A phenylalanine stood out on one helix of the target, a SufE family protein from Ferrovibrio, offering an aromatic ring in a site otherwise rich in acidic side chains. The binder was a 114-residue nanobody, numbered here sequentially along its chain. All structures and binding effects below were computed predictions, and none was measured.

Target sequence: MSEADIRAVQDEIIEDFGTFDDWMDRYRFLIDLGRGLPPYPDELRTDDWRVKGCINRAWLHGEARDGRVYYQASSESEIVAGLIALLLKVYSGRTPQEIVDTPPEFLQKIGVWENITSNRINGLNGMIALIQAVAKAELKAA

Starting binder: DVQLQESGGGLVQAGGSLRLSCAASGSFDDYSVVGWWRQAPGKEREFVARILKGTDTRLADSVKGRFTISIDSAENTLALQMNRLKPEDTAVYYCFALGLEKYWGQGTQVTVSS

Modelled complex:
């Protein structure tokens, strides 16, 4: 039996962020989430998995197993690491079709795009693009 | 995984007070956010109050000035002091703890009579 619907997980994140008064509180929460990311494997710190278009170093690896895609990721930016934790909560363990069909609308609704630096925006967009690319590649391979 | 258990609900006349408590099987310090939501019959759940680790408390506008949220780290309990209760405060009150995952208690009924 599958976990909560991928859209429902985004709605829950939106609801949780609605309990914060300002972006300082949201940043503190994101930093705390990012500190909980599992260590990224050193052997996967390769150019193939490097997030492109940002100054800070970041990696995302995706692997298909049993019809689902699983992700690992890291970033030197504490804020981006927190956003990665949320992205992985939404996307990791989903079917490729679920991932491709579901853009990360929660990011807009919690105000991310208006409240982070351009370098963090570039890093975040690069992460999203890589998440989608892995899922799209799995759909073509099927 | 944490197990959360609310207590202190009941029936009270308008203008009265109640104090809700929430006990946890693990430390509240392990969670970024702890707090309370409520749900009245036939309505969507509603935010009541929360504590963000290392910051001030927040209460919903509808309860600001009447409710106080606090945590006793020594007793590992989360409390909601509810004063000047109104019939509109009638609901099941749920304790929650939030990190990457969110955990809910079973709920405790609060009924405020006219």
């Amino acid at each position: 039996m599958s976990e909560a619907d991928i859209r429902a997980v985004q709605d829950e994140i939106i609801e949780d962020f609605g309990t914060f008064d300002d972006w300082m509180d949201r940043y503190r929460f994101l930093i705390d989430l990012g500190r909980g990311l599992p260590p990224y494997p050193d052997e996967l710190r390769t150019d193939d998995w490097r997030v492109k278009g940002c100054i800070n170093r970041a990696w995302l690896h995706g692997e298909a197993r049993d019809g689902r895609v699983y992700y690992q990721a890291s970033s030197e930016s504490e804020i981006v690491a927190g956003l990665i934790a949320l992205l992985l909560k939404v996307y990791s363990g989903r079917t490729p079709q679920e991932i491709v069909d579901t853009p990360p609308e929660f990011l807009q609704k919690i105000g991310v795009w208006e409240n982070i630096t351009s370098n963090r925006i570039n890093g975040l967009n690069g992460m999203i693009a890589l998440i989608q690319a892995v899922a799209k590649a799995e759909l073509k391979a099927a | 995984d944490v197990q959360l258990q609310e207590s202190g609900g009941g029936l009270v006349q308008a203008g009265g007070s109640l104090r809700l408590s929430c006990a946890a099987s693990g430390s509240f310090d392990d969670y970024s956010v702890v707090g309370w939501w409520r749900q009245a019959p036939g309505k969507e759940r509603e935010f009541v109050a929360r504590i963000l680790k290392g910051t001030d408390t927040r209460l919903a506008d509808s309860v600001k000035g009447r409710f106080t949220i606090s945590i006793d780290s020594a007793e590992n309990t989360l409390a909601l002091q509810m004063n000047r209760l109104k019939p509109e405060d009638t609901a099941v009150y749920y304790c929650f703890a939030l990190g990457l995952e969110k955990y809910w208690g079973q709920g405790t009924q609060v009924t405020v009579s006219s």

That phenylalanine, target F29, lay against binder S32, V33 and L98. The binder's CDR2 loop covered target G18 to D25, while CDR3 reached target E12, E15 and D16 as well as A85 and K89. From the framework, W37 and R45 met target E15, and F47 met target T19. This design was the first baseline, meaning the best binder so far. Every mutation was in the binder.

The first mutant combined G54V and R58Y in CDR2. G54 had grazed target R28, while R58 had hydrogen-bonded to the backbone of target G18 and T19 and formed a salt bridge with D21. This variant was predicted to bind less tightly than the baseline. Y58 only rested against target D21, and V54 found no lasting contact. Losing the arginine's polar bonds was the likely cost, though the mutations were not separated.

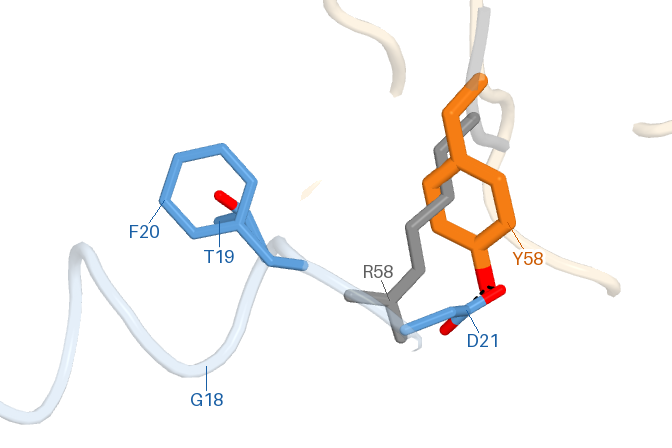
R58Y beside target G18, T19, F20 and D21, with the old side chain gray, the new one orange and target residues blue. The close-ups each come from a single predicted structure, whose polar contacts are dashed; the text follows the consensus of the predictions, so the two can differ.

F28L in CDR1 came with L52F in CDR2. Binder F28 had made no steady contact, and L52 had leaned on target F20 and D25. The computed binding call was a gain, and the pair entered the baseline. F52 lay against target F20, R28 and F29, while L28 stayed off the interface. Binder E101 gained a salt bridge to target K89, and binder R50 lost one to target D25. An aromatic ring plausibly suited the target's phenylalanines, although F28L could have contributed.

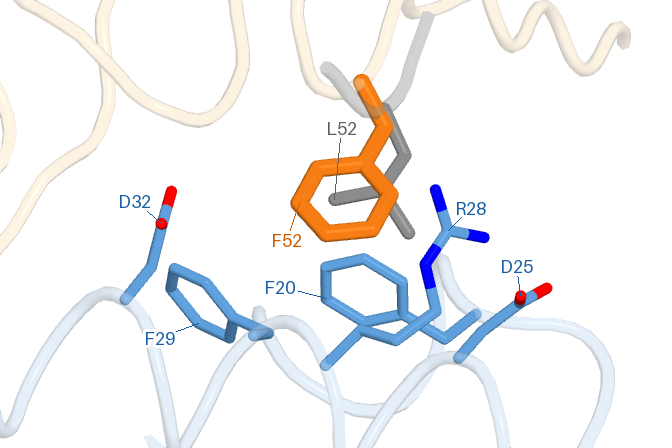
L52F among target F20, D25, R28, F29 and D32.

R50V and K53Y both altered CDR2, where R50 had hydrogen-bonded to the backbone of target T19 and K53 had formed a salt bridge with target D32. Once they were made, the modelled grip was far looser than the baseline's. V50 scarcely reached T19, and Y53 touched target R28 and hydrogen-bonded to D32. Binder F52 also slipped off target R28 and F29. Removing positive charges facing an acidic surface probably unsettled the loop.

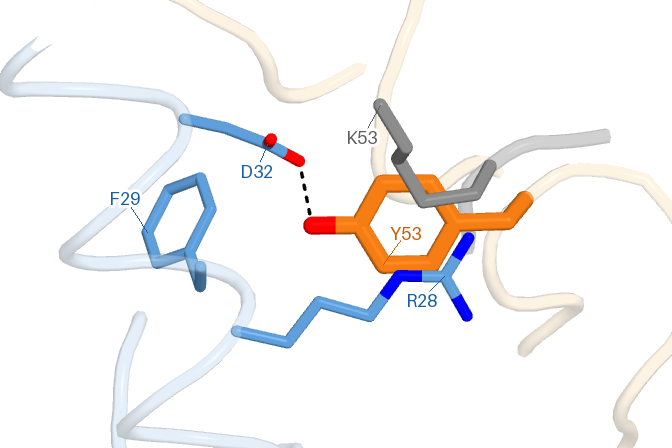
K53Y near target R28, F29 and D32.

R58D alone reversed the charge of the residue that had held target G18, T19 and D21. The mutant was predicted to bind far less tightly than the baseline. D58 made none of the old backbone hydrogen bonds and placed its carboxylate near that of target D21, so an attraction had probably become a repulsion.

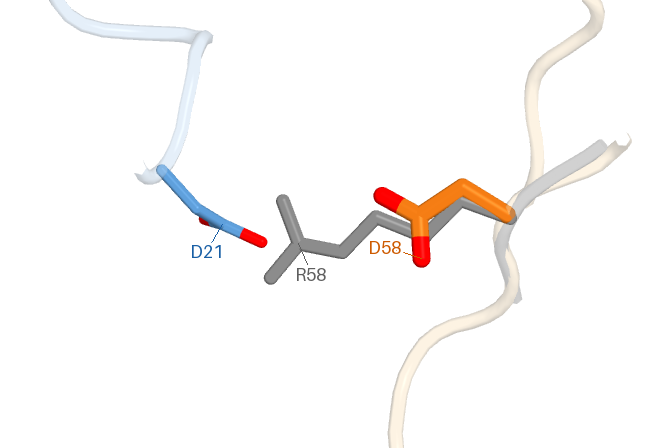
R58D beside target D21, with the old binder laid onto the new pose.

F52L was paired with K102R in CDR3. F52 had touched target F20, R28 and F29, and K102 had formed salt bridges with target E12, E15 and D16. The predicted effect on binding was a loss. L52 returned to target F20 and D25, while R102 bridged to E15 and D16 but merely touched E12. Either the missing ring or the arginine's broader charged tip could have been responsible.

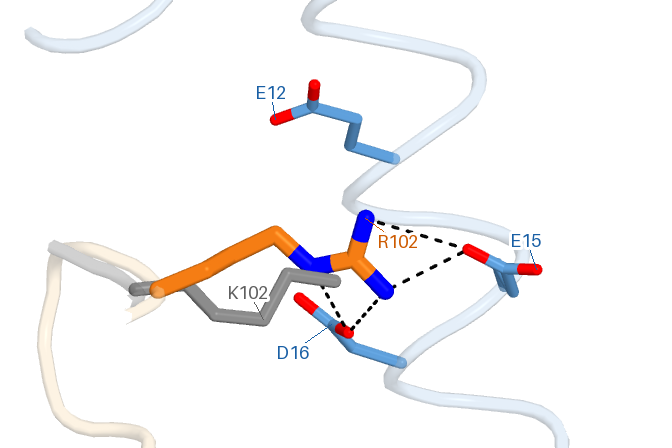
K102R facing target E12, E15 and D16.

V33I in CDR1 accompanied L100P in CDR3. V33 had rested on target F20, and L100 had rested on target A85 while its backbone hydrogen-bonded to K89. With both in place, the binder was expected to hold far more loosely than the baseline. I33 additionally reached target F29. P100 kept the backbone bond but left A85, and binder E101 lost its salt bridge to K89. Proline's short, rigid ring may have fitted this stretch poorly.

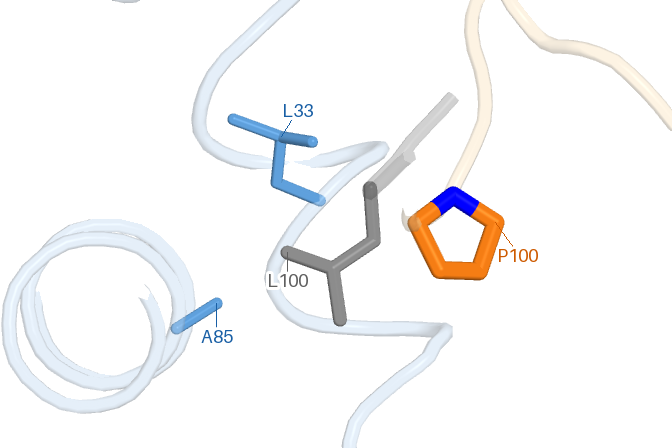
L100P near target L33 and A85.

R50K kept the positive charge on the residue that had hydrogen-bonded to the backbone of target T19. This single mutant bound far less tightly than the baseline in the prediction. K50 still bonded to that backbone and added a bond to the T19 side chain, so its own contacts did not explain the result. However, binder F47 left T19 and binder R45 lost its salt bridge to target E15, suggesting that arginine had helped seat the framework.

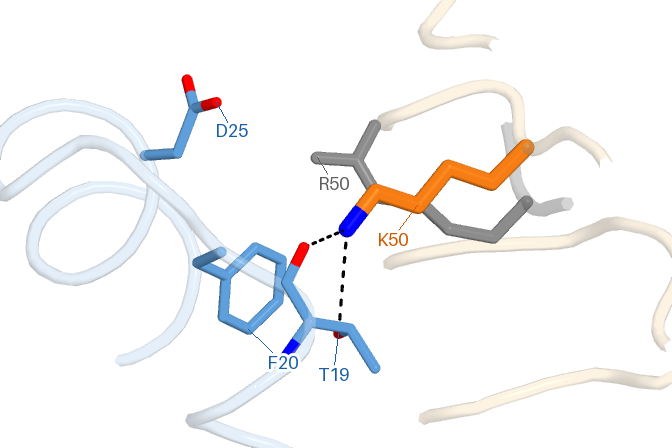
R50K beside target T19, F20 and D25.

The next mutant joined D56G in CDR2 to L100P. D56 had paired with target R28 while lying near the like-charged D25, and L100 had met target A85 and K89. The computed call was a large loss. G56 had no stable partner, P100 again kept only its backbone bond to K89, and binder K53 lost its salt bridge to target D32. Proline was the common suspect in both mutants carrying it, but was never tried alone.

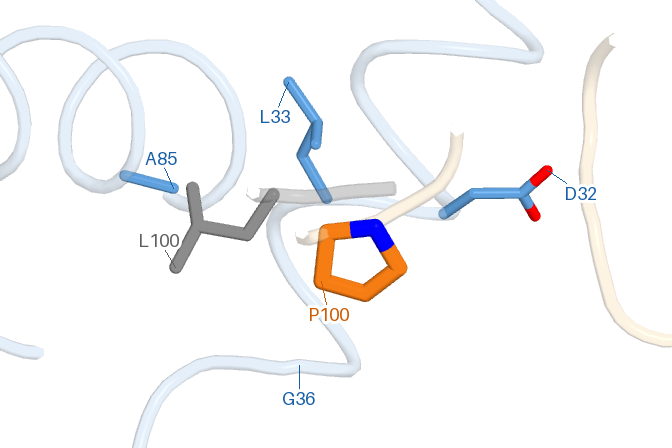
L100P with target D32, L33, G36 and A85.

L100I and K102L changed the CDR3 residues that had touched target A85 and K89 and the acidic cluster of E12, E15 and D16, respectively. Once both were made, the predicted grip was far weaker than the baseline's. The mutant could not be placed reliably on the target, so its contacts were unknown. Leucine cannot form salt bridges, which made K102L a plausible cause.

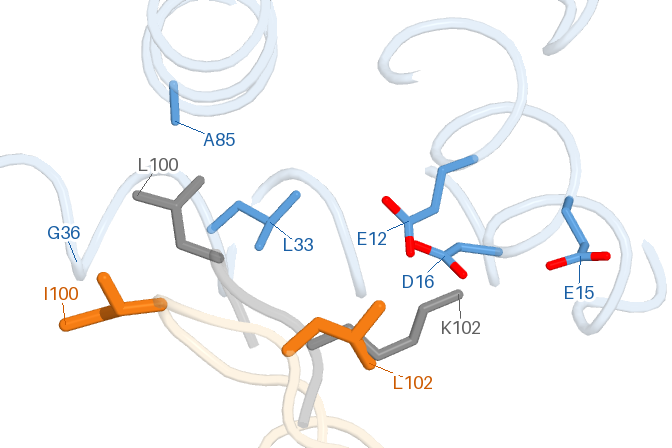
K102L and L100I laid onto the earlier design's pose, near target E12, E15, D16, L33 and A85.

L100W and K102R replaced the same leucine on target A85 and the same lysine at the acidic cluster. This variant was modelled as binding less tightly than the baseline. W100 kept A85 and the backbone bond to K89 and spread onto target G36, L37 and P38, while R102 again lacked a salt bridge to E12. The wider contact apparently either brought no benefit or failed to offset the arginine.

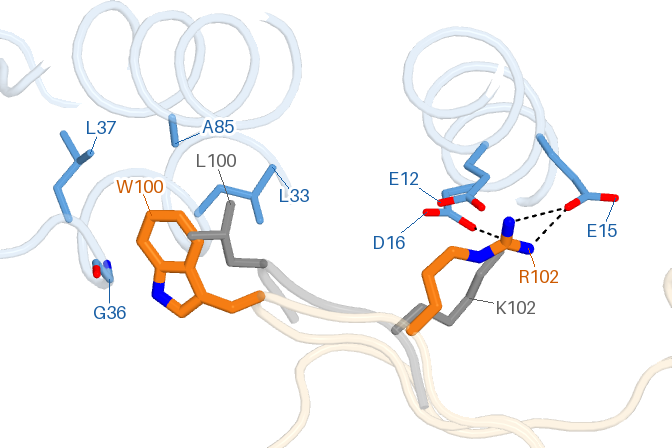
L100W and K102R with target E12, E15, D16, G36, L37 and A85.

K53N and K102H replaced lysines that had formed salt bridges, the former with target D32 and the latter with target E12, E15 and D16. The binding prediction was a large loss. N53 hydrogen-bonded to D32, and H102 touched E12 and hydrogen-bonded to D16. Neither made a salt bridge, and largely neutral groups were probably poor substitutes for full charges here.

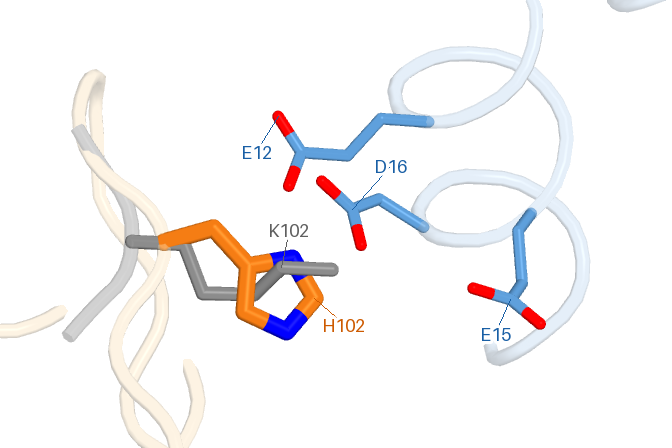
K102H facing target E12, E15 and D16.

G99N added a side chain to a CDR3 glycine that had only brushed target F29 and L33. With this mutation, the binder was predicted to grip more tightly than the baseline, and N99 was carried forward. The asparagine brushed the same residues just as lightly, so the contacts left the gain unexplained. A less flexible loop was one possibility.

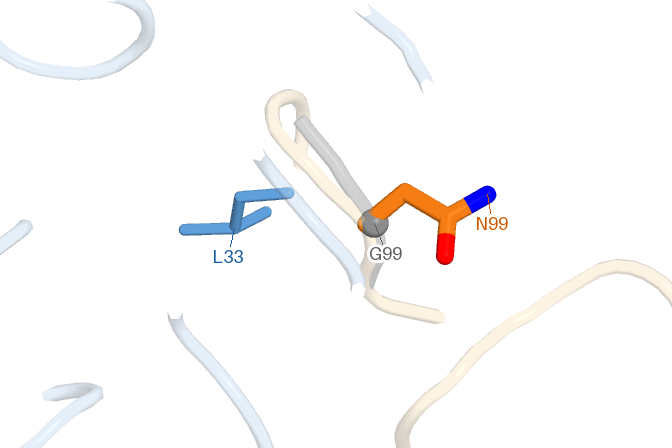
G99N beside target L33.

R50S and L100F followed. R50 had bonded to the backbone of target T19, and L100 in this baseline had nestled against target A85, L86 and K89. The mutant's computed binding was far weaker than the baseline's. S50 hardly touched T19, while F100 kept A85 and K89 but missed L86. The earlier replacements of R50 pointed to the lost arginine, without clearing L100F.

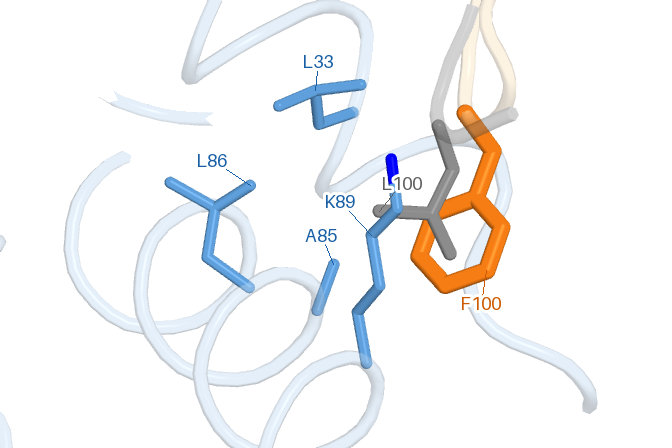
L100F among target L33, A85, L86 and K89.

S32M in CDR1 was combined with K102N. Binder S32 had touched target F29 and hydrogen-bonded to target D32, and K102 had bridged to target E15 and D16. The modelled binding call was a large loss. No dependable bound arrangement emerged, so any reason was conjecture: asparagine removed a charge, and methionine put bulk in place of a small hydrogen-bond donor.

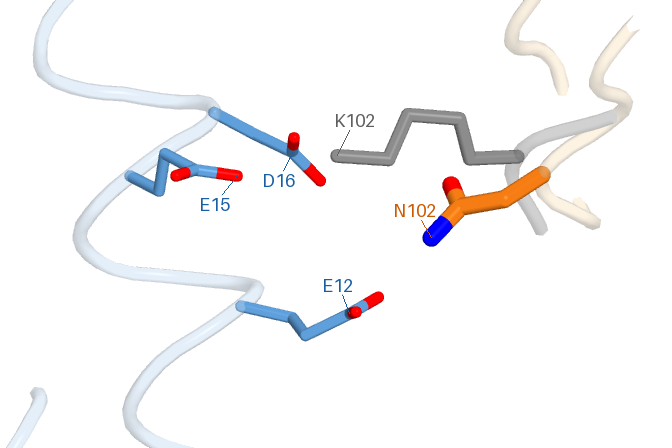
K102N laid onto the earlier design's pose, facing target E12, E15 and D16.

K53R and E101D each preserved a charge. K53 had formed a salt bridge with target D32, and E101 in CDR3 with target K89. Once they were made, the expected grip was tighter than the baseline's, and both were kept. Both salt bridges survived, and R53 also lay along target R28 and hydrogen-bonded to its backbone. That added hold may have outweighed R53's nearness to the positive target R35 and the lost bridge from binder D56 to R28. The shorter D101 could also have helped.

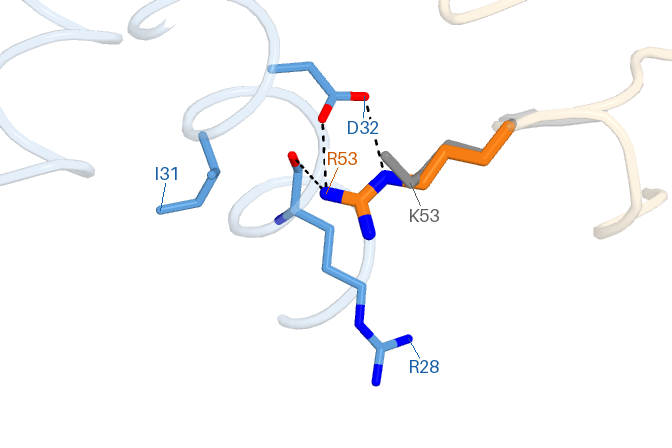
K53R beside target R28, I31 and D32.

F52I and K102H replaced the ring that had touched target F20, R28 and F29 and the lysine that had bridged to target E12, E15 and D16. This variant was predicted to bind far less tightly than the baseline. I52 touched only target D25, H102 again made no salt bridge, and binder R53 lost its bond to the R28 backbone. Aromatic packing and charge pairing had probably suffered together.

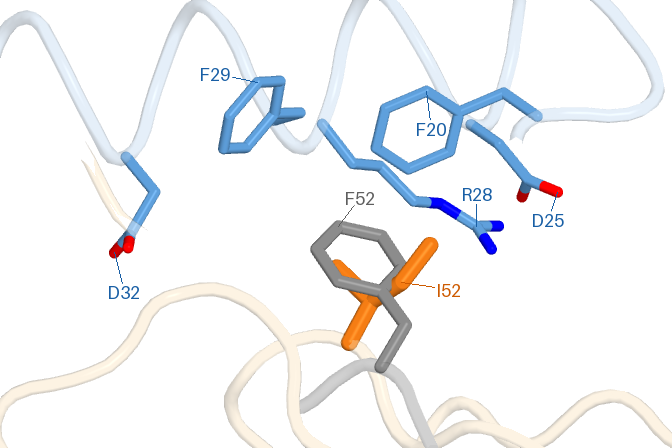
F52I among target F20, D25, R28, F29 and D32.

N99G came with K102R. N99 had skimmed target F29 and L33, and K102 had paired with the target's acidic cluster. The computed call against the baseline was a loss. G99 skimmed the same residues, R102 bridged to target E15 and D16 but not E12, and binder L100 left target L86. Undoing G99N likely cost something, so the arginine's share remained uncertain.

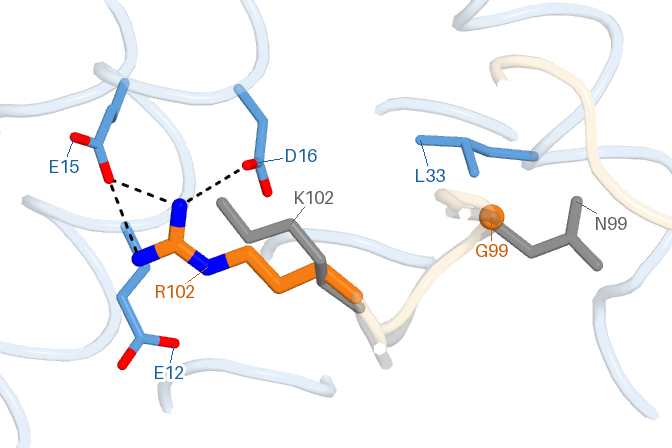
K102R and N99G with target E12, E15, D16 and L33.

The best design overall carried F28L, L52F, K53R, G99N and E101D. It was predicted to bind far better than the starting nanobody, and its interface was modelled with confidence.

Final binder: DVQLQESGGGLVQAGGSLRLSCAASGSLDDYSVVGWWRQAPGKEREFVARIFRGTDTRLADSVKGRFTISIDSAENTLALQMNRLKPEDTAVYYCFALNLDKYWGQGTQVTVSS

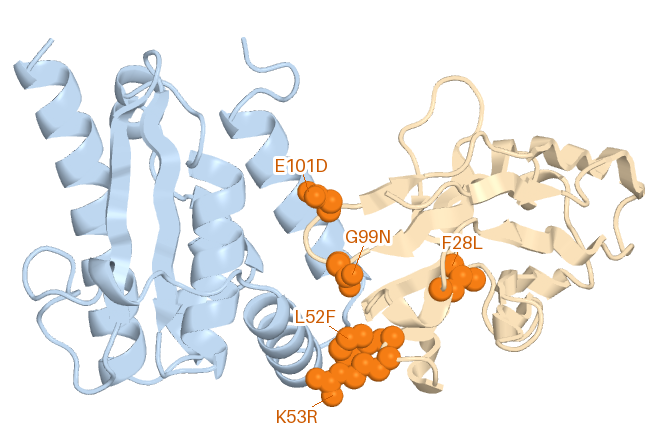
The whole final complex, with the target pale blue, the binder pale orange and side chains that differ from the start as orange spheres.

The predictions favored a binder that surrounded the target's phenylalanines with positive charges matched to the nearby acids. In CDR2, that meant R50 at the backbone of target T19 and R58 at target G18, T19 and D21. Single mutants gave the clearest warnings: even lysine served poorly at binder position 50, as did an acid at 58. In CDR3, lysine was preferred at 102, facing target E12, E15 and D16. Mutants with arginine there fared worse and those with neutral residues far worse, though each carried another mutation.

For packing, the predictions favored an aromatic F52 against target F20 and F29, and L100 against target A85, L86 and K89. They also favored N99, for no evident contact reason, and the combination of R53 at target D32 with D101 at target K89. On the evidence of paired mutations, the choices to avoid were aliphatic residues at binder position 52, neutral ones at 53, and proline, isoleucine or large rings at 100.